# Single changes to a nanobody against a RidA family protein

The target is a RidA/YER057c/UK114 family protein from Pseudomonadota.

Target sequence: MKHIDNNGRRSRAVVANGAVYLGGQVANDWDGDITAQTRETLARIDAVLKEAGSSRNKLVQATIWLKTMDDYDAMNAVWDAWIDKERAPARMCGVTEMADERIRIEIIGIATC

Starting nanobody, numbered sequentially rather than by an antibody scheme: QVQLQESGGGLVQPGGSLRLSCAASGFTLDNSFMSWVRQAPGEGREWVSDIIWGSGVTFYADSVKGRFTIARDNVKNTLYLLMDSLKSDDTAVYYCARLEITLEDPPGGIRHWGQGTQVTVSS

In silico complex, binder last:
Amino acid sequence: MKHIDNNGRRSRAVVANGAVYLGGQVANDWDGDITAQTRETLARIDAVLKEAGSSRNKLVQATIWLKTMDDYDAMNAVWDAWIDKERAPARMCGVTEMADERIRIEIIGIATC
Amino acid sequence: QVQLQESGGGLVQPGGSLRLSCAASGFTLDNSFMSWVRQAPGEGREWVSDIIWGSGVTFYADSVKGRFTIARDNVKNTLYLLMDSLKSDDTAVYYCARLEITLEDPPGGIRHWGQGTQVTVSS
């Protein structure tokens, strides 16, 4: 079992039994609009998956949390440009309060490796 | 230390093409989120395109989709913007920018900007 970026409270990702379990990923710059935050969040997911020996076309499940459903269409436009649409994961999108008021999106997922 | 230098701008007729370059020195781009951003006279900065260096995934603003192509050259450590079907509305100073993708929590990183290169599309 491999723990990526373990800080004692949580890992950024855990690799176990041929799977990668992603923790919640958010953007680097929380002052960006939803499209900017989504692009940065997906870039972080790419980086974590690469370190775990995986890639976005091995993503099997994704959970997307938004601050507001007003952002749904704009988020999807970015997601659709990023995802391998031949291998789109099982996906959920919902609304939640975020850890900081500026965070517009947080994504978790599961991938094979 | 990150150093970014844009080049390739100039004067072009509508419908013409240009290739912008952004050469990086002092580091590799392996863990970079790279962007092109433009600023027309008297306007704010407008996002144009991104590439996730590691995976090669690209994003485009609606205003340039189908006309511009962002590309990378790992050997030359250089980002490109291939601009086709240029319009007068594309006239701007074009900047490249780098954000280091880190796996730390909270997310961080320093965004570095180049000096810019002028693109003028005259009718």
């Amino acid at each position: 079992m491999k723990h990526i970026d373990n800080n004692g409270r949580r890992s950024r990702a855990v690799v176990a039994n041929g799977a990668v379990y992603l923790g919640g990923q958010v953007a680097n710059d929380w002052d960006g609009d939803i499209t900017a935050q989504t692009r940065e969040t997906l870039a972080r997911i790419d980086a974590v998956l690469k370190e775990a020996g995986s890639s976005r076309n091995k993503l099997v499940q994704a959970t997307i949390w938004l601050k507001t459903m007003d952002d749904y269409d704009a988020m999807n436009a970015v997601w659709d440009a990023w995802i391998d649409k031949e291998r789109a994961p099982a996906r959920m999108c919902g609304v939640t309060e975020m850890a900081d008021e500026r965070i517009r999106i947080e994504i978790i997922g599961i991938a094979t490796c | 230390q990150v150093q970014l230098q844009e080049s390739g701008g100039g004067l072009v007729q509508p419908g013409g093409s240009l290739r912008l370059s952004c050469a990086a020195s002092g580091f590799t781009l392996d863990n970079s989120f790279m962007s092109w951003v433009r600023q027309a006279p008297g306007e704010g900065r407008e996002w144009v395109s991104d590439i996730i260096w590691g995976s090669g995934v690209t994003f485009y603003a609606d205003s340039v989709k189908g006309r511009f192509t962002i590309a990378r050259d790992n050997v030359k450590n250089t980002l490109y913007l291939l601009m086709d079907s240029l319009k007068s509305d594309d006239t701007a100073v074009y900047y490249c920018a780098r954000l280091e993708i880190t796996l730390e929590d909270p997310p961080g990183g320093i965004r570095h900007w180049g000096q810019g290169t002028q693109v003028t599309v005259s009718s």

Nothing here is measured: all structures and all effects on binding are a model's predictions.

1. Is the Phe33Arg mutant predicted to be better than the starting design, worse, or tied? Far worse, so the start remains the incumbent, the best design so far. In the binder's CDR1, Phe33 rests against the target's Arg39, Glu40 and Ala43, and with arginine there the model finds no convincing complex. A positive charge beside target Arg39 is probably unwelcome, even with Glu40 nearby.

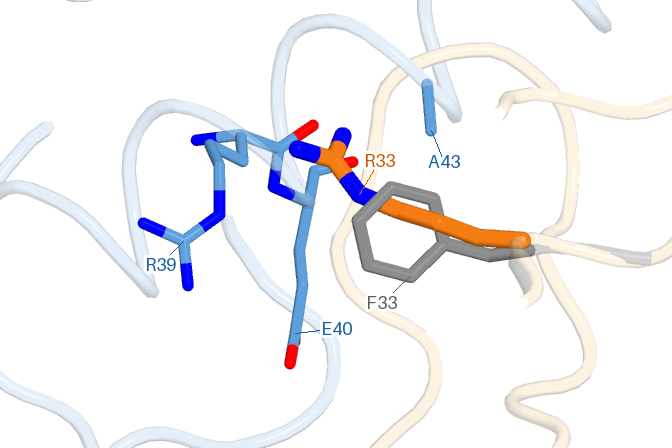
Phe33Arg is laid onto the earlier design's pose, with the old side chain in gray, the new one in orange and target Arg39, Glu40 and Ala43 in blue. Throughout, dashed lines are the polar contacts of just the one model drawn; the text follows the consensus of the predictions, so the two can differ.

2. Would the Arg111Ser mutant be expected to bind more tightly or more loosely than the incumbent? Much more loosely. Arg111, in the binder's CDR3, forms a salt bridge with target Glu40, while the serine mutant cannot be placed reliably. Serine is short and uncharged, so the loss of that pairing is the likely cause.

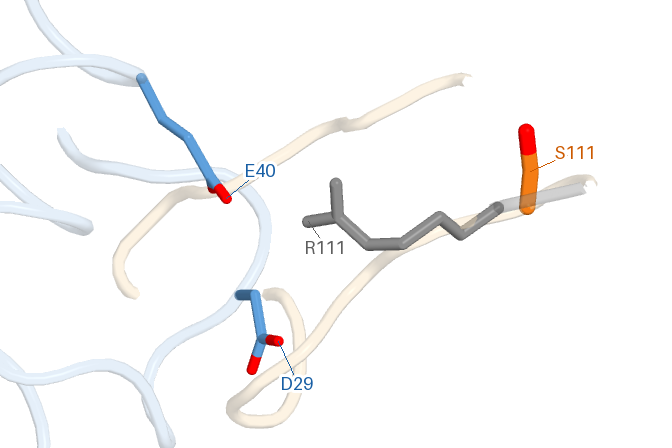
Arg111Ser is overlaid on the earlier pose beside target Asp29 and Glu40.

3. Weaker or stronger in prediction: the binder with Gly108Arg? Stronger, and this mutant becomes the incumbent. The backbone of Gly108 in CDR3 hydrogen-bonds to Asn28 in a target loop. After the change, Arg108 only grazes Asn28, and the binder's neighbouring Gly109 supplies the backbone bond instead. The arginine's own contacts do not explain the gain, which may come from a small shift in the binder's loop.

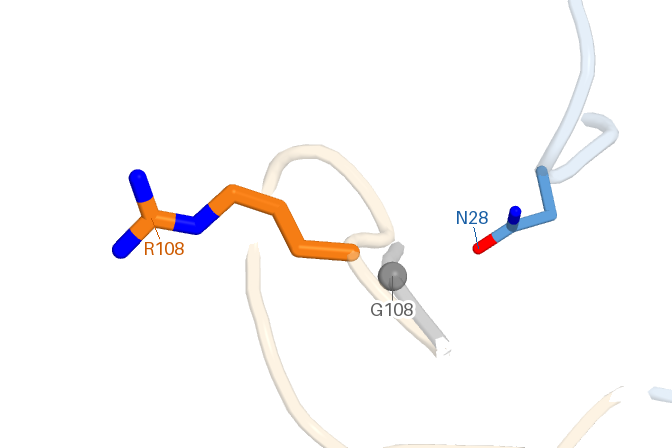
Gly108Arg is shown next to target Asn28.

4. Better, worse or a tie: how does the model rate Phe59Trp? Better, and the change is carried forward alongside Gly108Arg. Phe59 in CDR2 lies against target Arg39, Val78, Ala81 and Trp82, all in helices. Tryptophan trades Ala81 for Leu42, keeps the rest and adds a hydrogen bond to the backbone of Val78. Its larger ring probably fills this mostly nonpolar patch more fully, and it carries an NH donor that phenylalanine lacks.

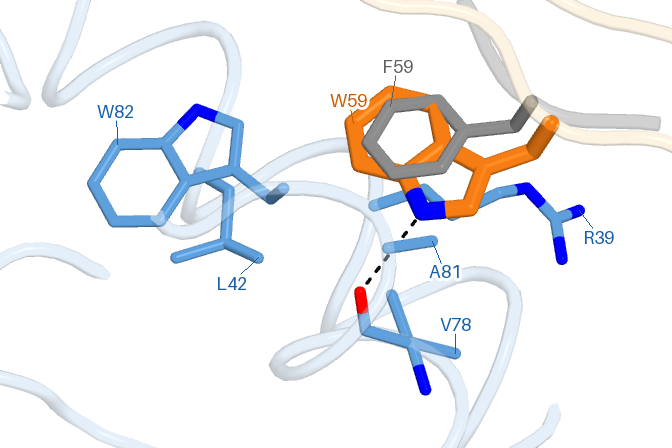
Phe59Trp appears among target Arg39, Leu42, Val78, Ala81 and Trp82.

5. Does Phe33Gly tighten or loosen predicted binding relative to the incumbent? It loosens it greatly. Glycine removes the whole side chain with which the binder covers target Arg39, Glu40 and Ala43, and no dependable bound arrangement emerges. The change probably leaves a gap over this helix, and it may also make CDR1 more flexible.

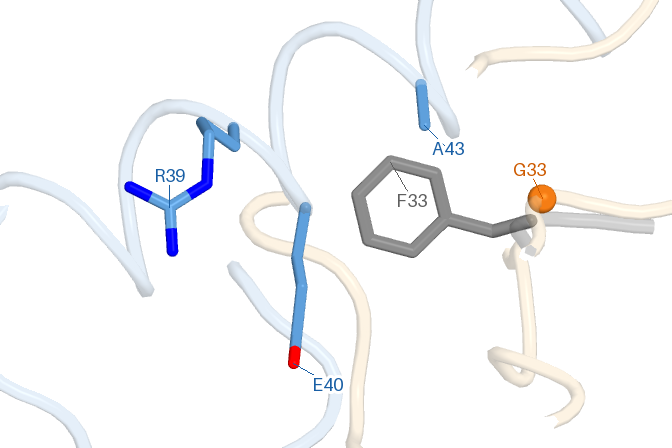
Phe33Gly is superimposed on the earlier pose with target Arg39, Glu40 and Ala43.

6. Is modelled binding weaker or stronger with Leu103Phe? Neither; it is about the same, and the incumbent stays. Leu103, in the binder's CDR3, touches target Asp5, Ala47, Val48 and Glu51. Phenylalanine holds on to Ala47 and Val48 and exchanges the other two for Arg12 and Arg44, while the binder's Glu104 loses its backbone hydrogen bond to Arg44. Either large nonpolar side chain seems able to cover this spot, with gains and losses roughly cancelling.

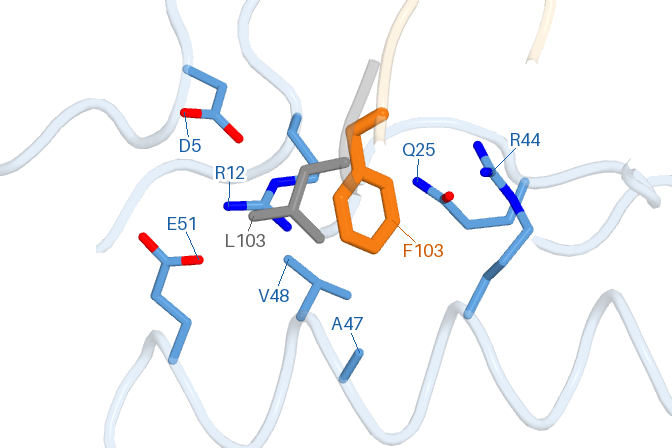
Leu103Phe is shown with target Asp5, Arg12, Arg44, Ala47, Val48 and Glu51.

7. Does the Val57Tyr mutant come out better, worse or level in the prediction? Far worse. The binder's Val57, in CDR2, nestles against target Arg56 and Trp82, but with tyrosine the model is unsure where the nanobody sits. A space that suits a compact, branched side chain may be too tight for a long aromatic one with a polar tip.

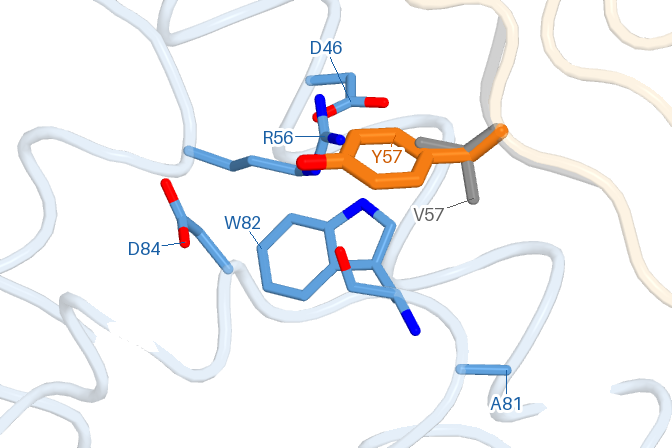
Val57Tyr is placed on the earlier pose near target Asp46, Arg56, Ala81, Trp82 and Asp84.

8. Should the Asp50Gly mutant be expected to hold the target more tightly or more loosely than the incumbent does? Far more loosely. Asp50, in the binder's CDR2, lies against target Arg39 and forms a salt bridge with it, and the glycine mutant yields no trustworthy complex. The binder's Phe33, Trp47 and Trp59 also surround that arginine, so removing the aspartate probably leaves a partly enclosed positive charge without its partner.

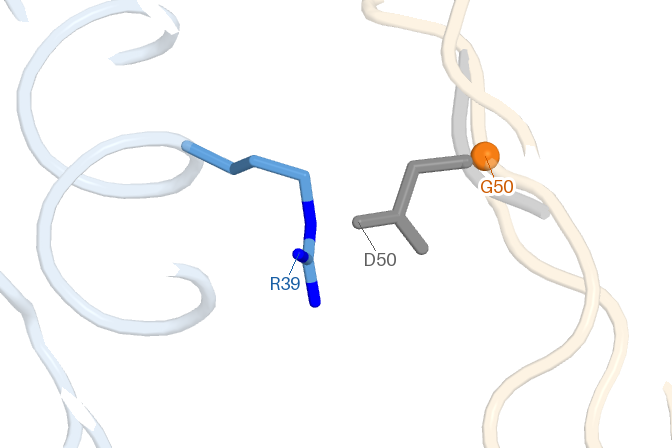
Asp50Gly is overlaid on the earlier pose next to target Arg39.

9. Weaker or stronger, according to the model: the binder with Pro107Ala? Much weaker. Pro107 in CDR3 fits against Val26 and Asn28 of a target loop and Arg44 of a target helix. With alanine, the nanobody's position on the target becomes uncertain. Proline's ring both offers a nonpolar surface and restricts the backbone, so the change may cost direct contact as well as the shape of the binder's loop.

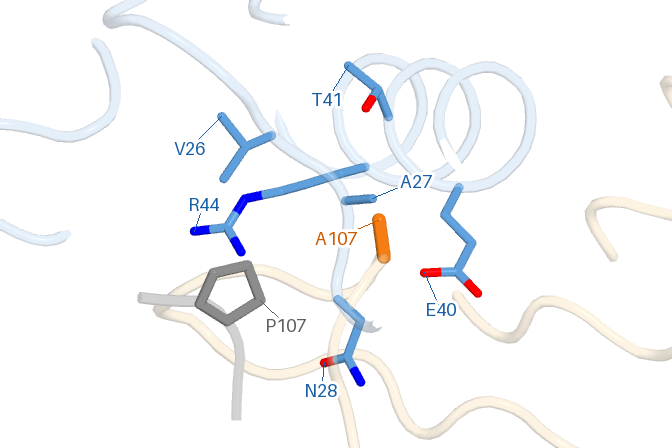
Pro107Ala is laid onto the earlier pose among target residues including Val26, Asn28 and Arg44.

10. Which predicted verdict fits Thr102Ala: better, worse or a tie? Worse. In the incumbent, Thr102 of CDR3 only brushes target Arg44. Alanine makes a backbone hydrogen bond to that residue, but the binder's adjacent Leu103 loses its contacts with target Ala47, Val48 and Glu51. The branched threonine may therefore matter mainly for holding the loop so that its neighbour reaches the helix.

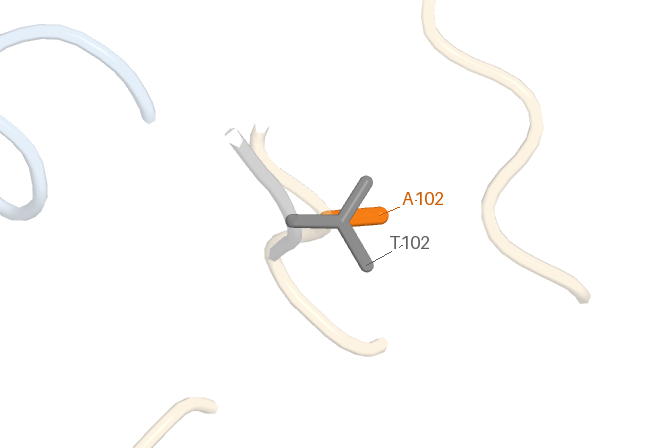
Thr102Ala is shown alone, with no target residue near enough to draw.

11. Is the Leu103Val mutant computed to bind more tightly or more loosely than the incumbent? More loosely. Valine keeps leucine's contacts with target Val48 and Glu51, gives up Asp5 and Ala47, and picks up Ile4 and a backbone hydrogen bond to Arg12. Further along CDR3, Gly109 loses its backbone bond to target Asn28. Valine is shorter than leucine or phenylalanine, so the loop may have to shift to bring it to the surface, at a cost elsewhere.

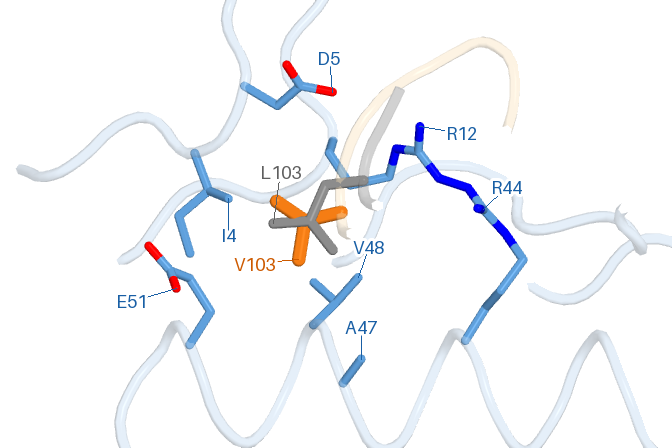
Leu103Val appears with target Ile4, Asp5, Arg12, Ala47, Val48 and Glu51.

12. Does Phe33Leu make predicted binding weaker or stronger? Far stronger, and it joins Gly108Arg and Phe59Trp in the incumbent. Leucine in CDR1 still lies against target Glu40 and Ala43 but, unlike phenylalanine, does not touch Arg39. No contact is added, so the contacts alone do not account for the gain. One possibility is that the aromatic ring crowds Arg39, which the binder's Trp47, Asp50 and Trp59 already engage. Taken with the arginine and glycine mutants, this suggests a site suited to a medium-sized nonpolar side chain.

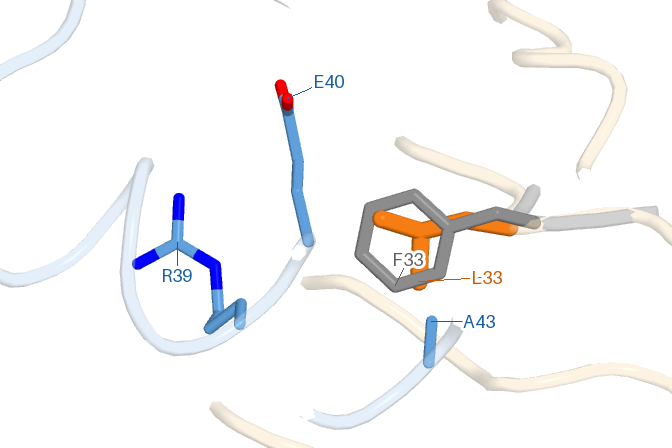
Phe33Leu is shown against target Arg39, Glu40 and Ala43.

13. Better, worse or tied: where does the model put Glu104Gln? Worse. Glu104 in CDR3 meets the target through a backbone hydrogen bond to Arg44. Glutamine retains that bond and adds another from its backbone to target Asp5, so the contacts offer no explanation for the decline. The change does remove a negative charge, which may be useful at longer range near target Arg12 and Arg44.

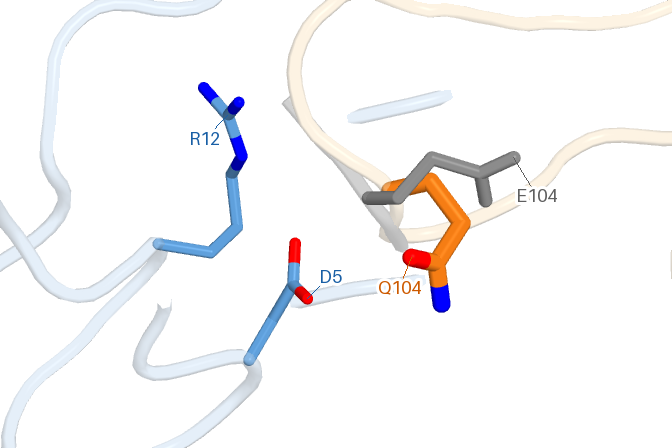
Glu104Gln is drawn beside target Asp5 and Arg12.

14. Would the Glu104Asp mutant be expected to bind more tightly or more loosely than the incumbent? Neither; it is predicted to bind about as well, and glutamate stays. Aspartate makes the same backbone hydrogen bond to target Arg44 and keeps the negative charge on a shorter side chain. Set beside the glutamine mutant, this suggests that charge matters more than length at this position.

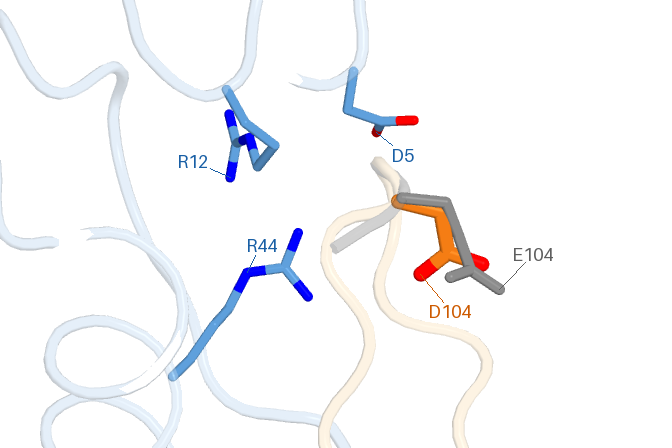
Glu104Asp appears near target Asp5, Arg12 and Arg44.

15. Weaker or stronger as modelled: the binder with Leu103Gln? Weaker. In the current incumbent, Leu103 covers target Ala47, Val48 and Glu51, and its backbone hydrogen-bonds to Arg12. Glutamine also bonds to Arg12, but it leaves those three helix residues and rests on target Asp5, while the binder's Gly109 loses its bond to Asn28. A polar amide is probably a poor match for the nonpolar surface of Ala47 and Val48, which leucine and phenylalanine both cover.

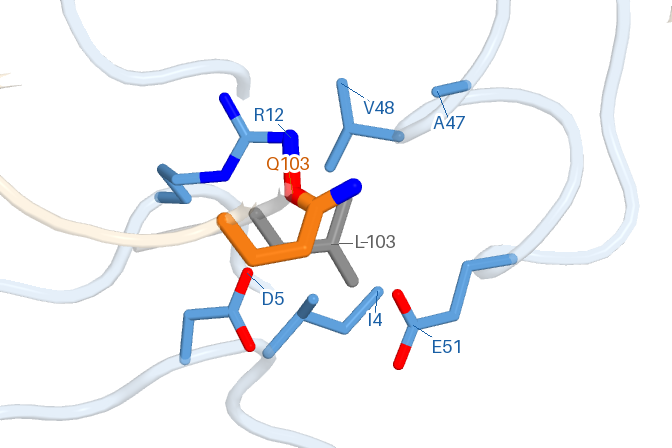
Leu103Gln is shown among target Ile4, Asp5, Arg12, Ala47, Val48 and Glu51.

16. Is the prediction for Gly109Arg better, worse or a tie? Far worse. Gly109 in CDR3 hydrogen-bonds through its backbone to target Asn28. Arginine instead lies against target Asp29 and forms a salt bridge with it. The binder's Arg111 also gains a bridge to Asp29 and Arg108 takes over the bond to Asn28, but Pro107 comes away from target Val26. Glycine may permit a loop shape that arginine strains, and salt bridges exposed to water often give too little to repay such a disturbance.

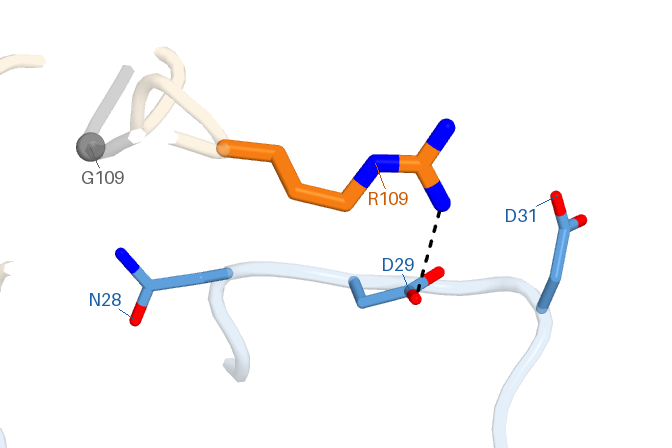
Gly109Arg is drawn with target Asn28, Asp29 and Asp31.

17. Does the model have the Leu99Asn mutant binding more tightly or more loosely than the incumbent? Much more loosely. Leu99, early in the binder's CDR3, sits against target Asn28 and Glu40, and with asparagine no credible placement is found. Although both target residues are polar, leucine probably serves by filling the space beside them. Asparagine is smaller, and its amide is costly to bury unless hydrogen-bond partners lie in just the right places.

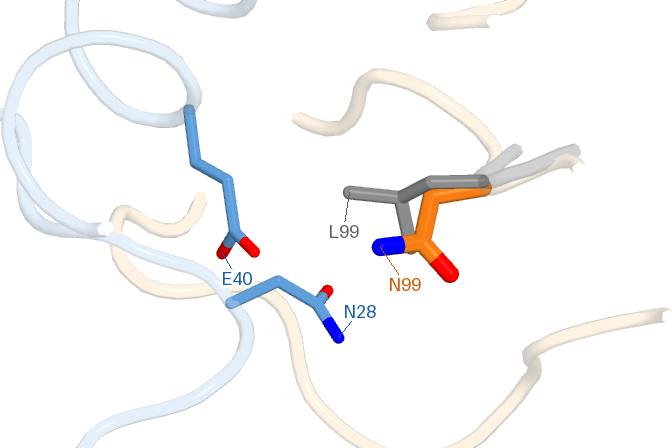
Leu99Asn is superimposed on the earlier pose beside target Asn28 and Glu40.

18. Is computed binding weaker or stronger with Trp59Gln? Far weaker. The binder's Trp59 spreads over target Arg39, Leu42, Val78 and Trp82 and hydrogen-bonds to the backbone of Val78, whereas the glutamine mutant has no well-defined position on the target. Glutamine can also donate a hydrogen bond, so the likelier loss is the broad aromatic surface that both phenylalanine and tryptophan provide.

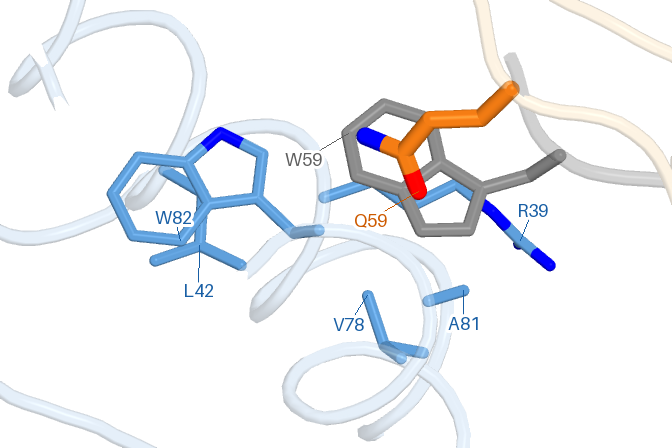
Trp59Gln is shown with target Arg39, Leu42, Val78, Ala81 and Trp82.

Which design ranks highest overall? The Phe33Leu/Phe59Trp/Gly108Arg mutant, which is predicted to bind far better than the start and whose interface is modelled with confidence.

Final sequence: QVQLQESGGGLVQPGGSLRLSCAASGFTLDNSLMSWVRQAPGEGREWVSDIIWGSGVTWYADSVKGRFTIARDNVKNTLYLLMDSLKSDDTAVYYCARLEITLEDPPRGIRHWGQGTQVTVSS

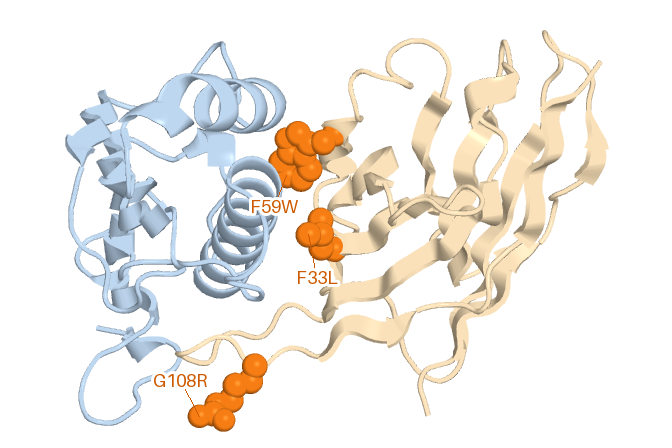
The whole final complex is shown with the target in pale blue, the binder in pale orange and the side chains of Phe33Leu/Phe59Trp/Gly108Arg as orange spheres.

What does this target want from a binder? The predictions favor close nonpolar packing along the target helix that runs from Arg39 to Glu51, together with two salt bridges, from binder Asp50 to target Arg39 and from binder Arg111 to target Glu40. In CDR1 and CDR2 they prefer a medium-sized leucine at 33, a compact valine at 57 and a large aromatic at 59, where tryptophan also bonds to the target's backbone. In CDR3 they favor leucine at 99, threonine at 102, leucine or phenylalanine at 103, an acidic residue at 104, proline at 107 and glycine at 109. Arginine is preferred to glycine at 108, although it makes little contact itself.

What do the predictions advise against? They disfavor removing either salt bridge, putting arginine or glycine at binder position 33, and placing polar amides at 59, 99 or 103. They also count against tyrosine at 57, alanine at 102 or 107, the shorter valine at 103, uncharged glutamine at 104 and arginine at 109, despite the extra salt bridges it brings.